The target is an SCP2 domain-containing protein from Alcaligenaceae.

Target sequence: MIDIQESLAQLPERFNKKLYFVQHAKRLNTRFLLVSGDASYRIQILEGKVAAVQTGPFIMGEWDFCIRADEDTWQIFWSPAPPPGYHDVMALSKARRMSIQGNIYPFMSNLLYFKELLSTVRHPGATK

Starting minibinder sequence: GPPTFTDEDEKEFNRLYDKYEEIAEKLLKGGDEELWEELEELQDPLYKFYDIFMKAEFEEEEQ

A model of the two together, with the target as the first chain:
């Protein structure tokens, strides 16, 4: 199991150096929630870079969309070798184990970007 | 009422997603702008099917 909060907090350092994805998403500006059970995390993307990661709860928060699942689903998704169907947000959403809600256009218009962003959390020894 | 998501809609959604994944794999190995344009052309259709999928009732015996 990973420490989701600490792993997400490392995204600016670990993802922003993936210049191929950052440069291809220069027009992407969004905030979204990652919801794991009762916990929520707001991730702000400015010009393709992760600019902030904040831990909820959010009383007066603004975001475009959320990606919601229970913690068990996220833990399997982020395991080092997830089973087929658990490796991918769209596959999990089609199976109704995960949902993408709100103004999802930024997500759907940058599918490969978000696939790489979220996979950046996935690796052995990322937790403390 | 909510839109219907048919077996034929699901087949087309899956076909588009499979093509998307094929192109994405090539881009991860170092693609060019033409390949990125092909990927981007798939995203609007995928969004339309996904939006219907999320709002629809599933009726396996409908069109």
């Amino acid at each position: 199991m990973i420490d989701i909060q600490e792993s997400l907090a490392q995204l600016p350092e670990r993802f922003n150096k993936k210049l191929y994805f950052v440069q291809h998403a220069k027009r992407l500006n969004t905030r979204f929630l990652l919801v794991s059970g009762d916990a929520s995390y707001r991730i702000q993307i400015l010009e393709g870079k992760v600019a902030a990661v904040q831990t909820g709860p959010f009383i007066m928060g603004e975001w475009d969309f959320c990606i919601r699942a229970d913690e068990d689903t996220w833990q399997i998704f982020w395991s080092p070798a997830p089973p087929p169907g658990y490796h991918d947000v769209m596959a999990l959403s089609k199976a109704r184990r995960m949902s993408i809600q709100g103004n999802i256009y930024p997500f759907m218009s940058n599918l490969l970007y978000f696939k790489e962003l979220l996979s950046t959390v996935r690796h052995p020894g990322a937790t403390k | 009422g909510p839109p219907t998501f048919t077996d034929e809609d699901e087949k087309e959604f899956n076909r588009l997603y499979d093509k998307y994944e094929e192109i994405a794999e090539k881009l991860l190995k170092g693609g060019d702008e033409e390949l990125w344009e092909e990927l981007e052309e798939l995203q609007d259709p995928l969004y339309k099917f996904y939006d219907i999928f999320m709002k629809a009732e599933f009726e396996e015996e409908e069109q």

All structures here are modeled, and every effect on binding is a prediction, not a measurement.

The first trial changes binder Leu27 to Ile and Glu40 to Tyr, and outperforms the starting design in silico. Ile27 keeps leucine's hydrophobic contact with target Leu112, though the backbone hydrogen bond to target Tyr20 disappears. Tyr40, like the glutamate before it, only grazes target His24. These contacts do not explain the gain, but both mutations carry forward into the running best.

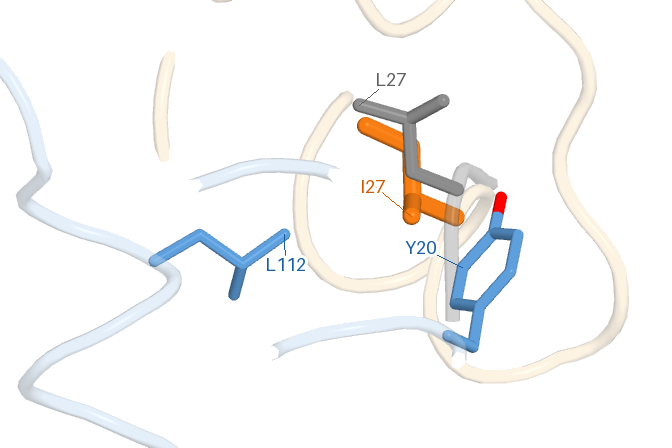
Leu27 to Ile beside target Tyr20 and Leu112, with the old side chain in gray, the new one in orange and target residues in blue. Throughout, dashed lines are the polar contacts of just the one model drawn; the text follows the consensus of the predictions, so the two can differ.

Mutating binder Ile27 to Glu and Tyr50 to Leu is predicted to be strongly deleterious, and the pair is dropped. The variant cannot be placed reliably on the target. Ile27 had covered target Leu112, while Tyr50 had nestled among target Met90, Ser93, Ile100, Ile104 and Met108, hydrogen bonding to Ser93 and the Ile100 backbone. A charge beside Leu112 could be costly, as could losing tyrosine's reach and hydroxyl.

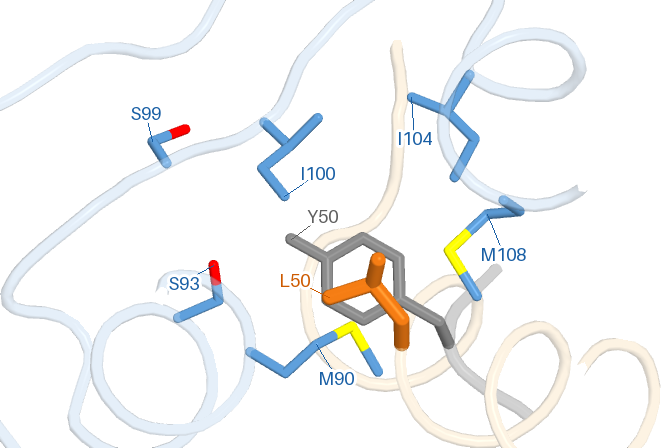
Tyr50 to Leu among target Met90, Ser93, Ile100, Ile104 and Met108.

With Tyr40 to Phe and Phe53 to Leu, the binder is predicted to bind far more weakly, and the running best stands. Its position on the target becomes uncertain. Tyr40 had only brushed target His24, whereas Phe53 had rested against target Ser93 and Lys94. That makes the lost ring at 53 the likelier cause, although the mutations are not tested separately.

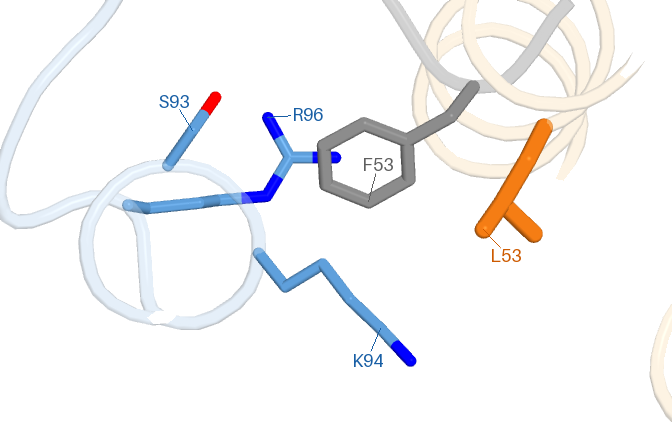
Phe53 to Leu near target Ser93, Lys94 and Arg96.

Binder Glu10 to Asp with Glu57 to Trp is predicted to stabilize the complex greatly, and this variant becomes the running best. Glu10 had no lasting contact, but the shorter Asp10 forms a salt bridge with target Lys94. Trp57 gives up glutamate's salt bridge to target Arg96 and spreads its broad ring across Arg96, Met98 and Ser99. Binder Phe5, Tyr17 and Ile27 also gain contacts with target Lys94, Asp88 and Tyr20, respectively. Both the new charge pair and the added buried surface may contribute.

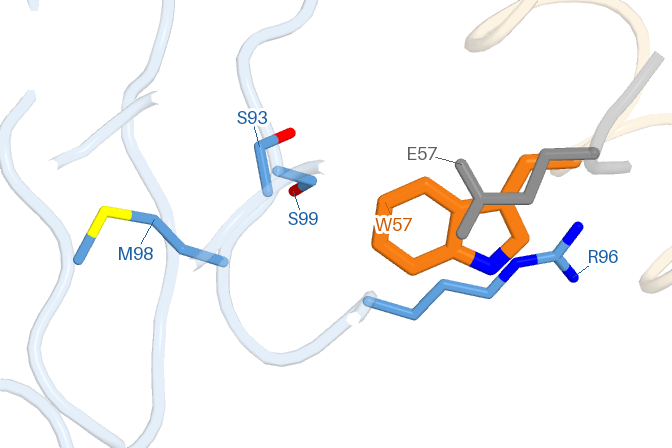
Glu57 to Trp with target Ser93, Arg96, Met98 and Ser99.

The next trial, binder Phe13 to Leu and Phe53 to Trp, underperforms the running best in silico and is set aside. Leu13 still touches target Lys94 but no longer reaches Met90. Trp53 adds target Arg96 to its Ser93 and Lys94 contacts, yet binder Tyr50 loses its backbone hydrogen bond to the target, and the Phe5 and Ile27 contacts just gained disappear. The smaller leucine may leave a gap, or the larger ring may shift the binder.

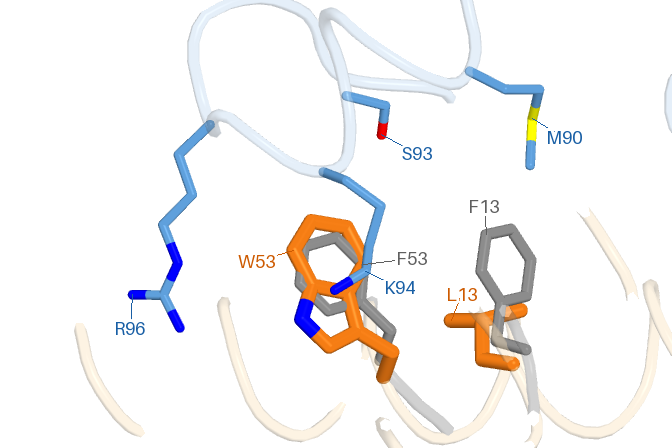
Phe53 to Trp and Phe13 to Leu around target Met90, Ser93, Lys94 and Arg96.

Changing binder Tyr17 to Lys and Gln43 to Val is predicted to be very harmful, so neither is kept. No dependable binding arrangement emerges. Tyr17 had hydrogen bonded to target Asp88 and leaned on Met90, and Gln43 had hydrogen bonded to the backbone of target Ser109 and Leu111. Valine's side chain cannot make such bonds, and lysine, though opposite in charge to Asp88, lacks tyrosine's flat surface.

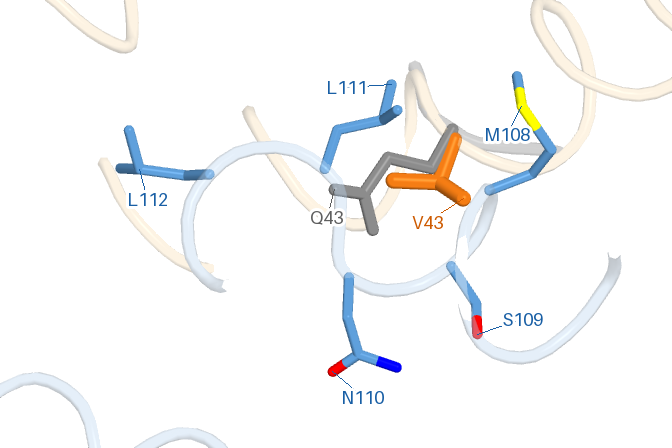
Gln43 to Val near target Ser109 and Leu111, with the variant laid onto the earlier design's pose.

Binder Gly30 to Glu and Phe58 to Thr are together predicted to be neutral, leaving the running best unchanged. Position 30 lies in a loop and makes no stable target contact either way. Phe58 had lain against target Ser99 and Gln101, whereas Thr58 only skims Gln101. The ring seems dispensable on this polar patch of strand.

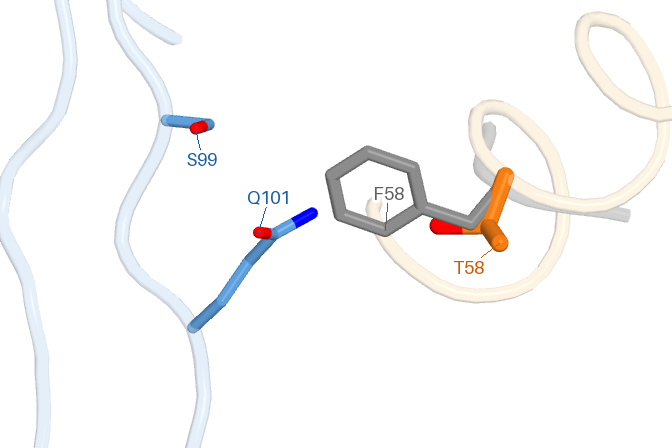
Phe58 to Thr beside target Ser99 and Gln101.

Replacing binder Ile27 with His and Leu28 with Lys is predicted to be harmless, though without a gain to carry forward. His27 keeps the contacts with target Tyr20 and Leu112 and adds a hydrogen bond to that tyrosine. Lys28 abandons target Phe21 and Leu112, and nearby hydrophobic contacts thin out, while binder Glu21 gains a hydrogen bond to target His87. New polar contacts may offset the lost packing.

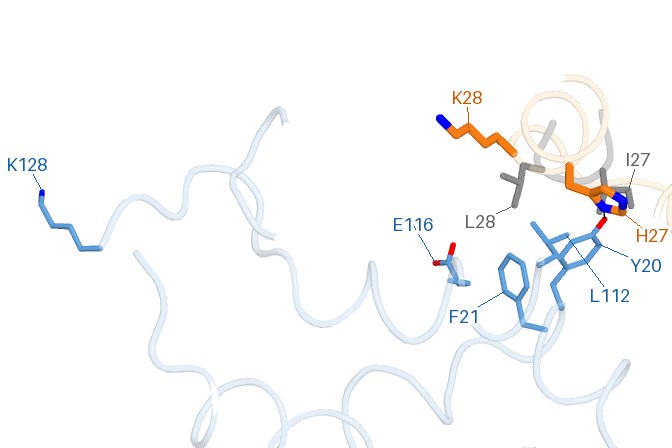
Ile27 to His and Leu28 to Lys near target Tyr20, Phe21 and Leu112.

Binder Tyr20 to Leu with Tyr47 to Arg is predicted to destabilize the complex and is not adopted. Leu20 retains target Leu111 but loses both the contact and the backbone hydrogen bond with Leu112. Arg47 still lies along target Ile104, Tyr105 and Met108, but brings a charge to a largely hydrophobic surface. Binder Tyr50 also loses target Met108. A new salt bridge from binder Glu21 to target Lys115 apparently cannot compensate.

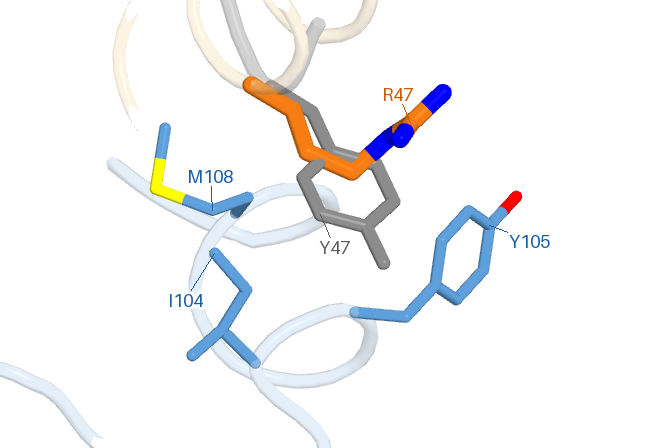
Tyr47 to Arg against target Ile104, Tyr105 and Met108.

A trial of binder Phe5 to Val and Met54 to Ala underperforms in silico by a wide margin and is discarded. Phe5 had reached from a loop to target Lys94, and Met54 had touched target Ser99. Neither smaller replacement holds a contact. Binder Trp57 also slips off target Met98 and Ser99, and Phe53 off Ser93, suggesting that Met54 helps seat its aromatic neighbors.

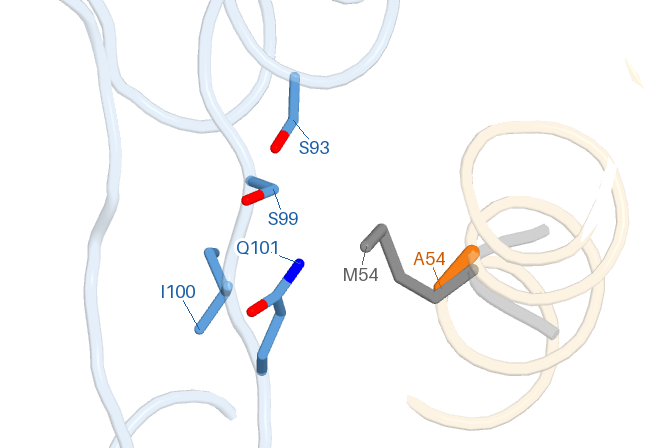
Met54 to Ala near target Ser93, Ser99, Ile100 and Gln101.

Mutating binder Glu33 to Ser and Tyr47 to Asp is predicted to be highly deleterious, and the running best stays. Ser33 loses glutamate's hydrogen bond to target His24. Asp47 keeps only target Met108, giving up Ile104 and Tyr105, while binder Trp36, Tyr50 and Met54 also shed contacts. A short, charged side chain probably suits this hydrophobic patch poorly, though the change at 33 may share the cost.

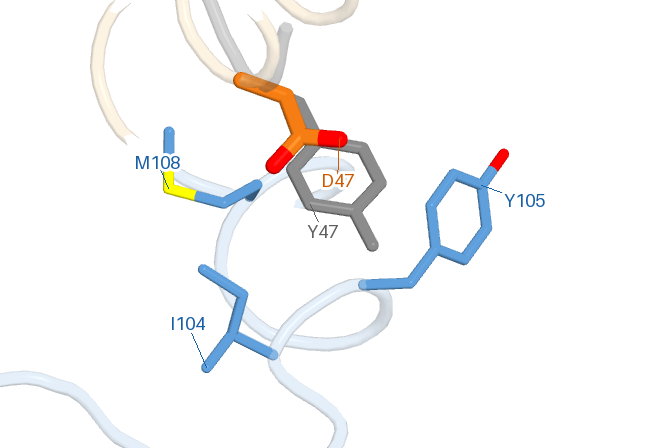
Tyr47 to Asp beside target Ile104, Tyr105 and Met108.

The binder carrying Phe53 to Tyr and Trp57 to Arg is predicted to bind more weakly and goes no further. Tyr53 keeps its contacts with target Ser93 and Lys94 and adds hydrogen bonds to their backbone. Arg57 bonds to the backbone of target Ser93 and Met98, but loses tryptophan's packing against Met98 and Ser99 and sets a positive charge beside target Arg96. Repulsion and lost surface plausibly outweigh the extra hydrogen bonds.

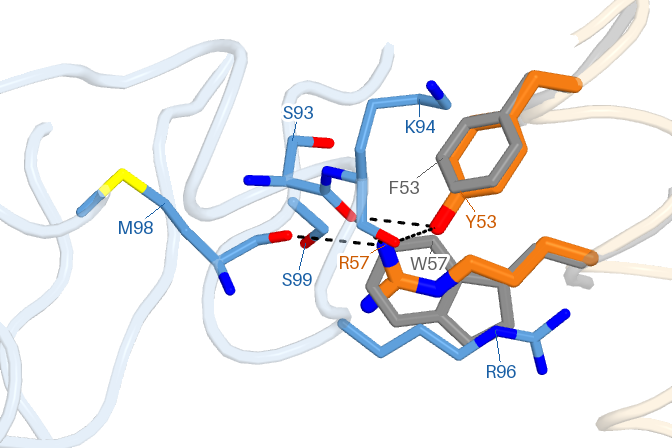
Trp57 to Arg and Phe53 to Tyr with target Ser93, Lys94, Arg96, Met98 and Ser99.

Binder Phe5 to Gln with Phe53 to Thr is predicted to be harmful, so the running best is retained. Both rings had touched target Lys94; Gln5 finds no regular partner, and Thr53 hardly reaches the lysine. Binder Asn14 also loses its hydrogen bond to Lys94, and Tyr50 its bond to the target Ile100 backbone. The lysine's long nonpolar stem seems to benefit from aromatic cover.

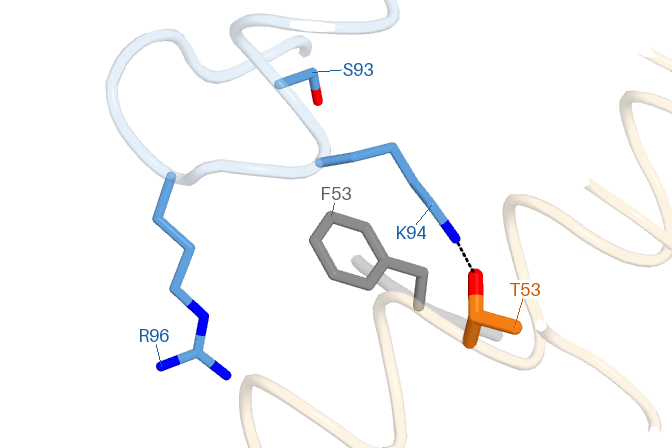
Phe53 to Thr near target Ser93, Lys94 and Arg96.

Changing binder Phe58 to Asn and Glu60 to Tyr is predicted to destabilize the complex severely, and both are left behind. Asn58 loses target Ser99 and Gln101, Tyr60 forfeits the salt bridge to target Arg96, and binder Phe53, Met54 and Trp57 lose contacts too. Since threonine was tolerated at 58, the lost salt bridge is the stronger suspect, although asparagine may also unsettle the helix.

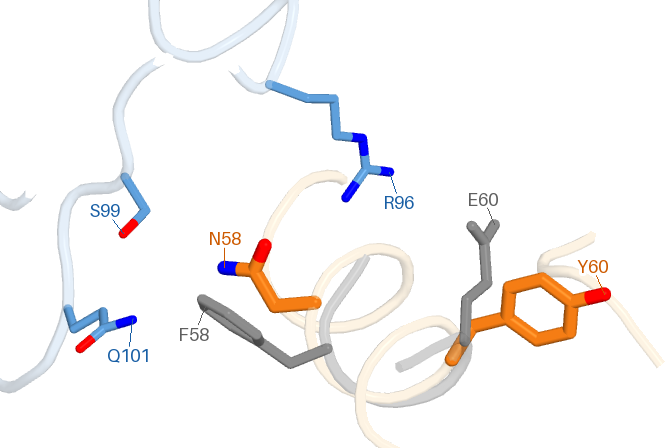
Phe58 to Asn and Glu60 to Tyr around target Arg96, Ser99 and Gln101.

With Met54 to Phe and Trp57 to Glu, the binder is predicted to bind much more weakly, and the pair is rejected. Glu57 regains its original salt bridge to target Arg96 but leaves Met98 and Ser99, while binder Glu60 loses its own bridge to that arginine. Phe54 contacts target Lys94 instead of Ser99, and binder Phe53 loses Ser93 and Lys94. The added ring may displace its neighbor, compounding the loss of tryptophan.

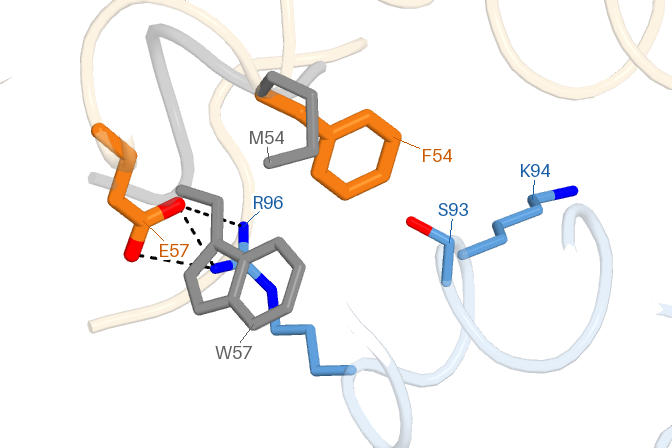
Trp57 to Glu and Met54 to Phe near target Ser93, Lys94 and Arg96, with the old binder laid onto the new pose.

Binder Tyr50 to Phe with Trp57 to Lys underperforms in silico and is not carried forward. Phe50 preserves tyrosine's packing but, lacking the hydroxyl, loses the hydrogen bonds to target Ser93 and the Ile100 backbone. Lys57 touches target Arg96 and bonds to the Met98 backbone, yet covers less of the strand than tryptophan. Either loss could account for the decline.

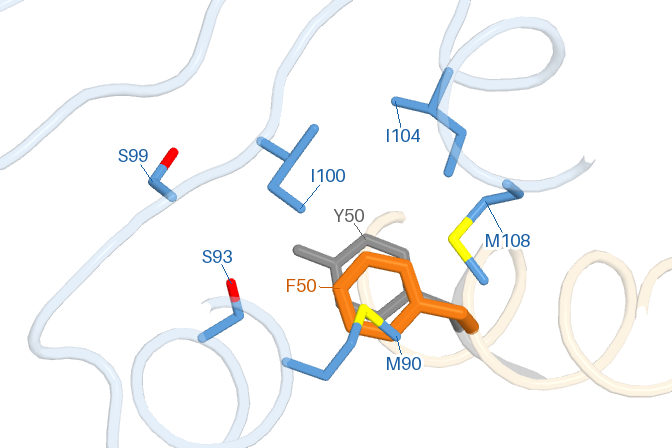
Tyr50 to Phe among target Met90, Ser93, Ile100, Ile104 and Met108.

Combining binder Phe13 to Ile with Tyr47 to Arg is predicted to be strongly deleterious, and the running best holds. Ile13 loses both target Met90 and Lys94. Arg47 again stays against target Ile104, Tyr105 and Met108, and again binder Tyr50 loses Met108 and Phe5 loses Lys94. The drop exceeds that of the earlier Arg47 variant, suggesting that isoleucine at 13 costs more than leucine at 20.

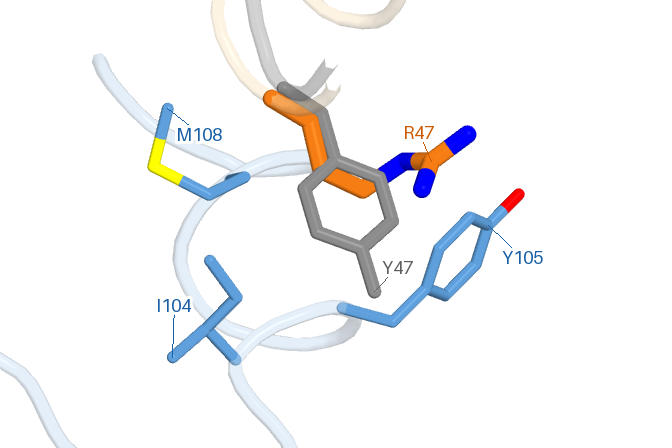
Tyr47 to Arg with target Ile104, Tyr105 and Met108.

The best design overall carries Glu10 to Asp, Leu27 to Ile, Glu40 to Tyr and Glu57 to Trp. It is predicted to bind much more tightly than the starting design, with a confidently modeled interface.

Final sequence: GPPTFTDEDDKEFNRLYDKYEEIAEKILKGGDEELWEELYELQDPLYKFYDIFMKAWFEEEEQ

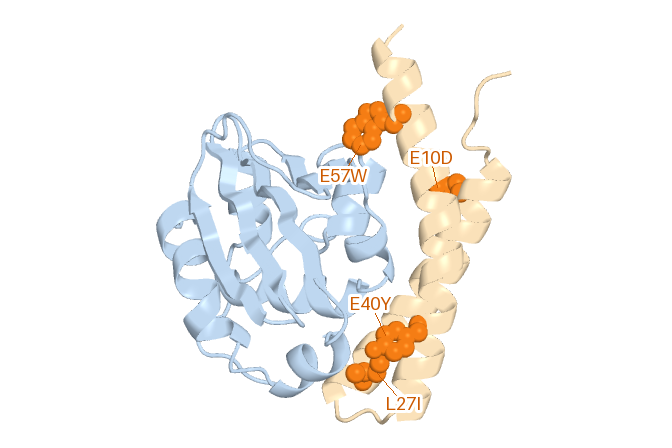
The whole final complex, with the target in pale blue, the binder in pale orange and side chains that differ from the start as orange spheres.

The predictions favor aromatic side chains backed by well-placed polar contacts, though paired mutations leave each position's share uncertain. Binder Tyr50 fills the site around target Met90, Ile100, Ile104 and Met108 while supplying hydrogen bonds, and Tyr47 covers the adjoining hydrophobic surface. Target Lys94 is best served by phenylalanines at binder positions 5, 13 and 53, with Asp10 and Asn14 as polar partners. Around target Arg96, Met98 and Ser99, the favored set is a flexible Met54, a broad Trp57 and an acidic Glu60.

Binder Tyr17 supplies a ring and a hydroxyl at target Asp88 and Met90. Tyr20 and Gln43 hydrogen bond to the target backbone near Leu112, which binder Ala24, Ile27, Trp36 and Leu39 surround. Binder positions 27, 28, 30 and 58 show some latitude, although the variants with Glu27 and Asn58 fare poorly. The predictions argue against charges at binder positions 47 and 57, smaller side chains around target Lys94, and giving up the hydroxyl of Tyr50 or the salt bridge of Glu60.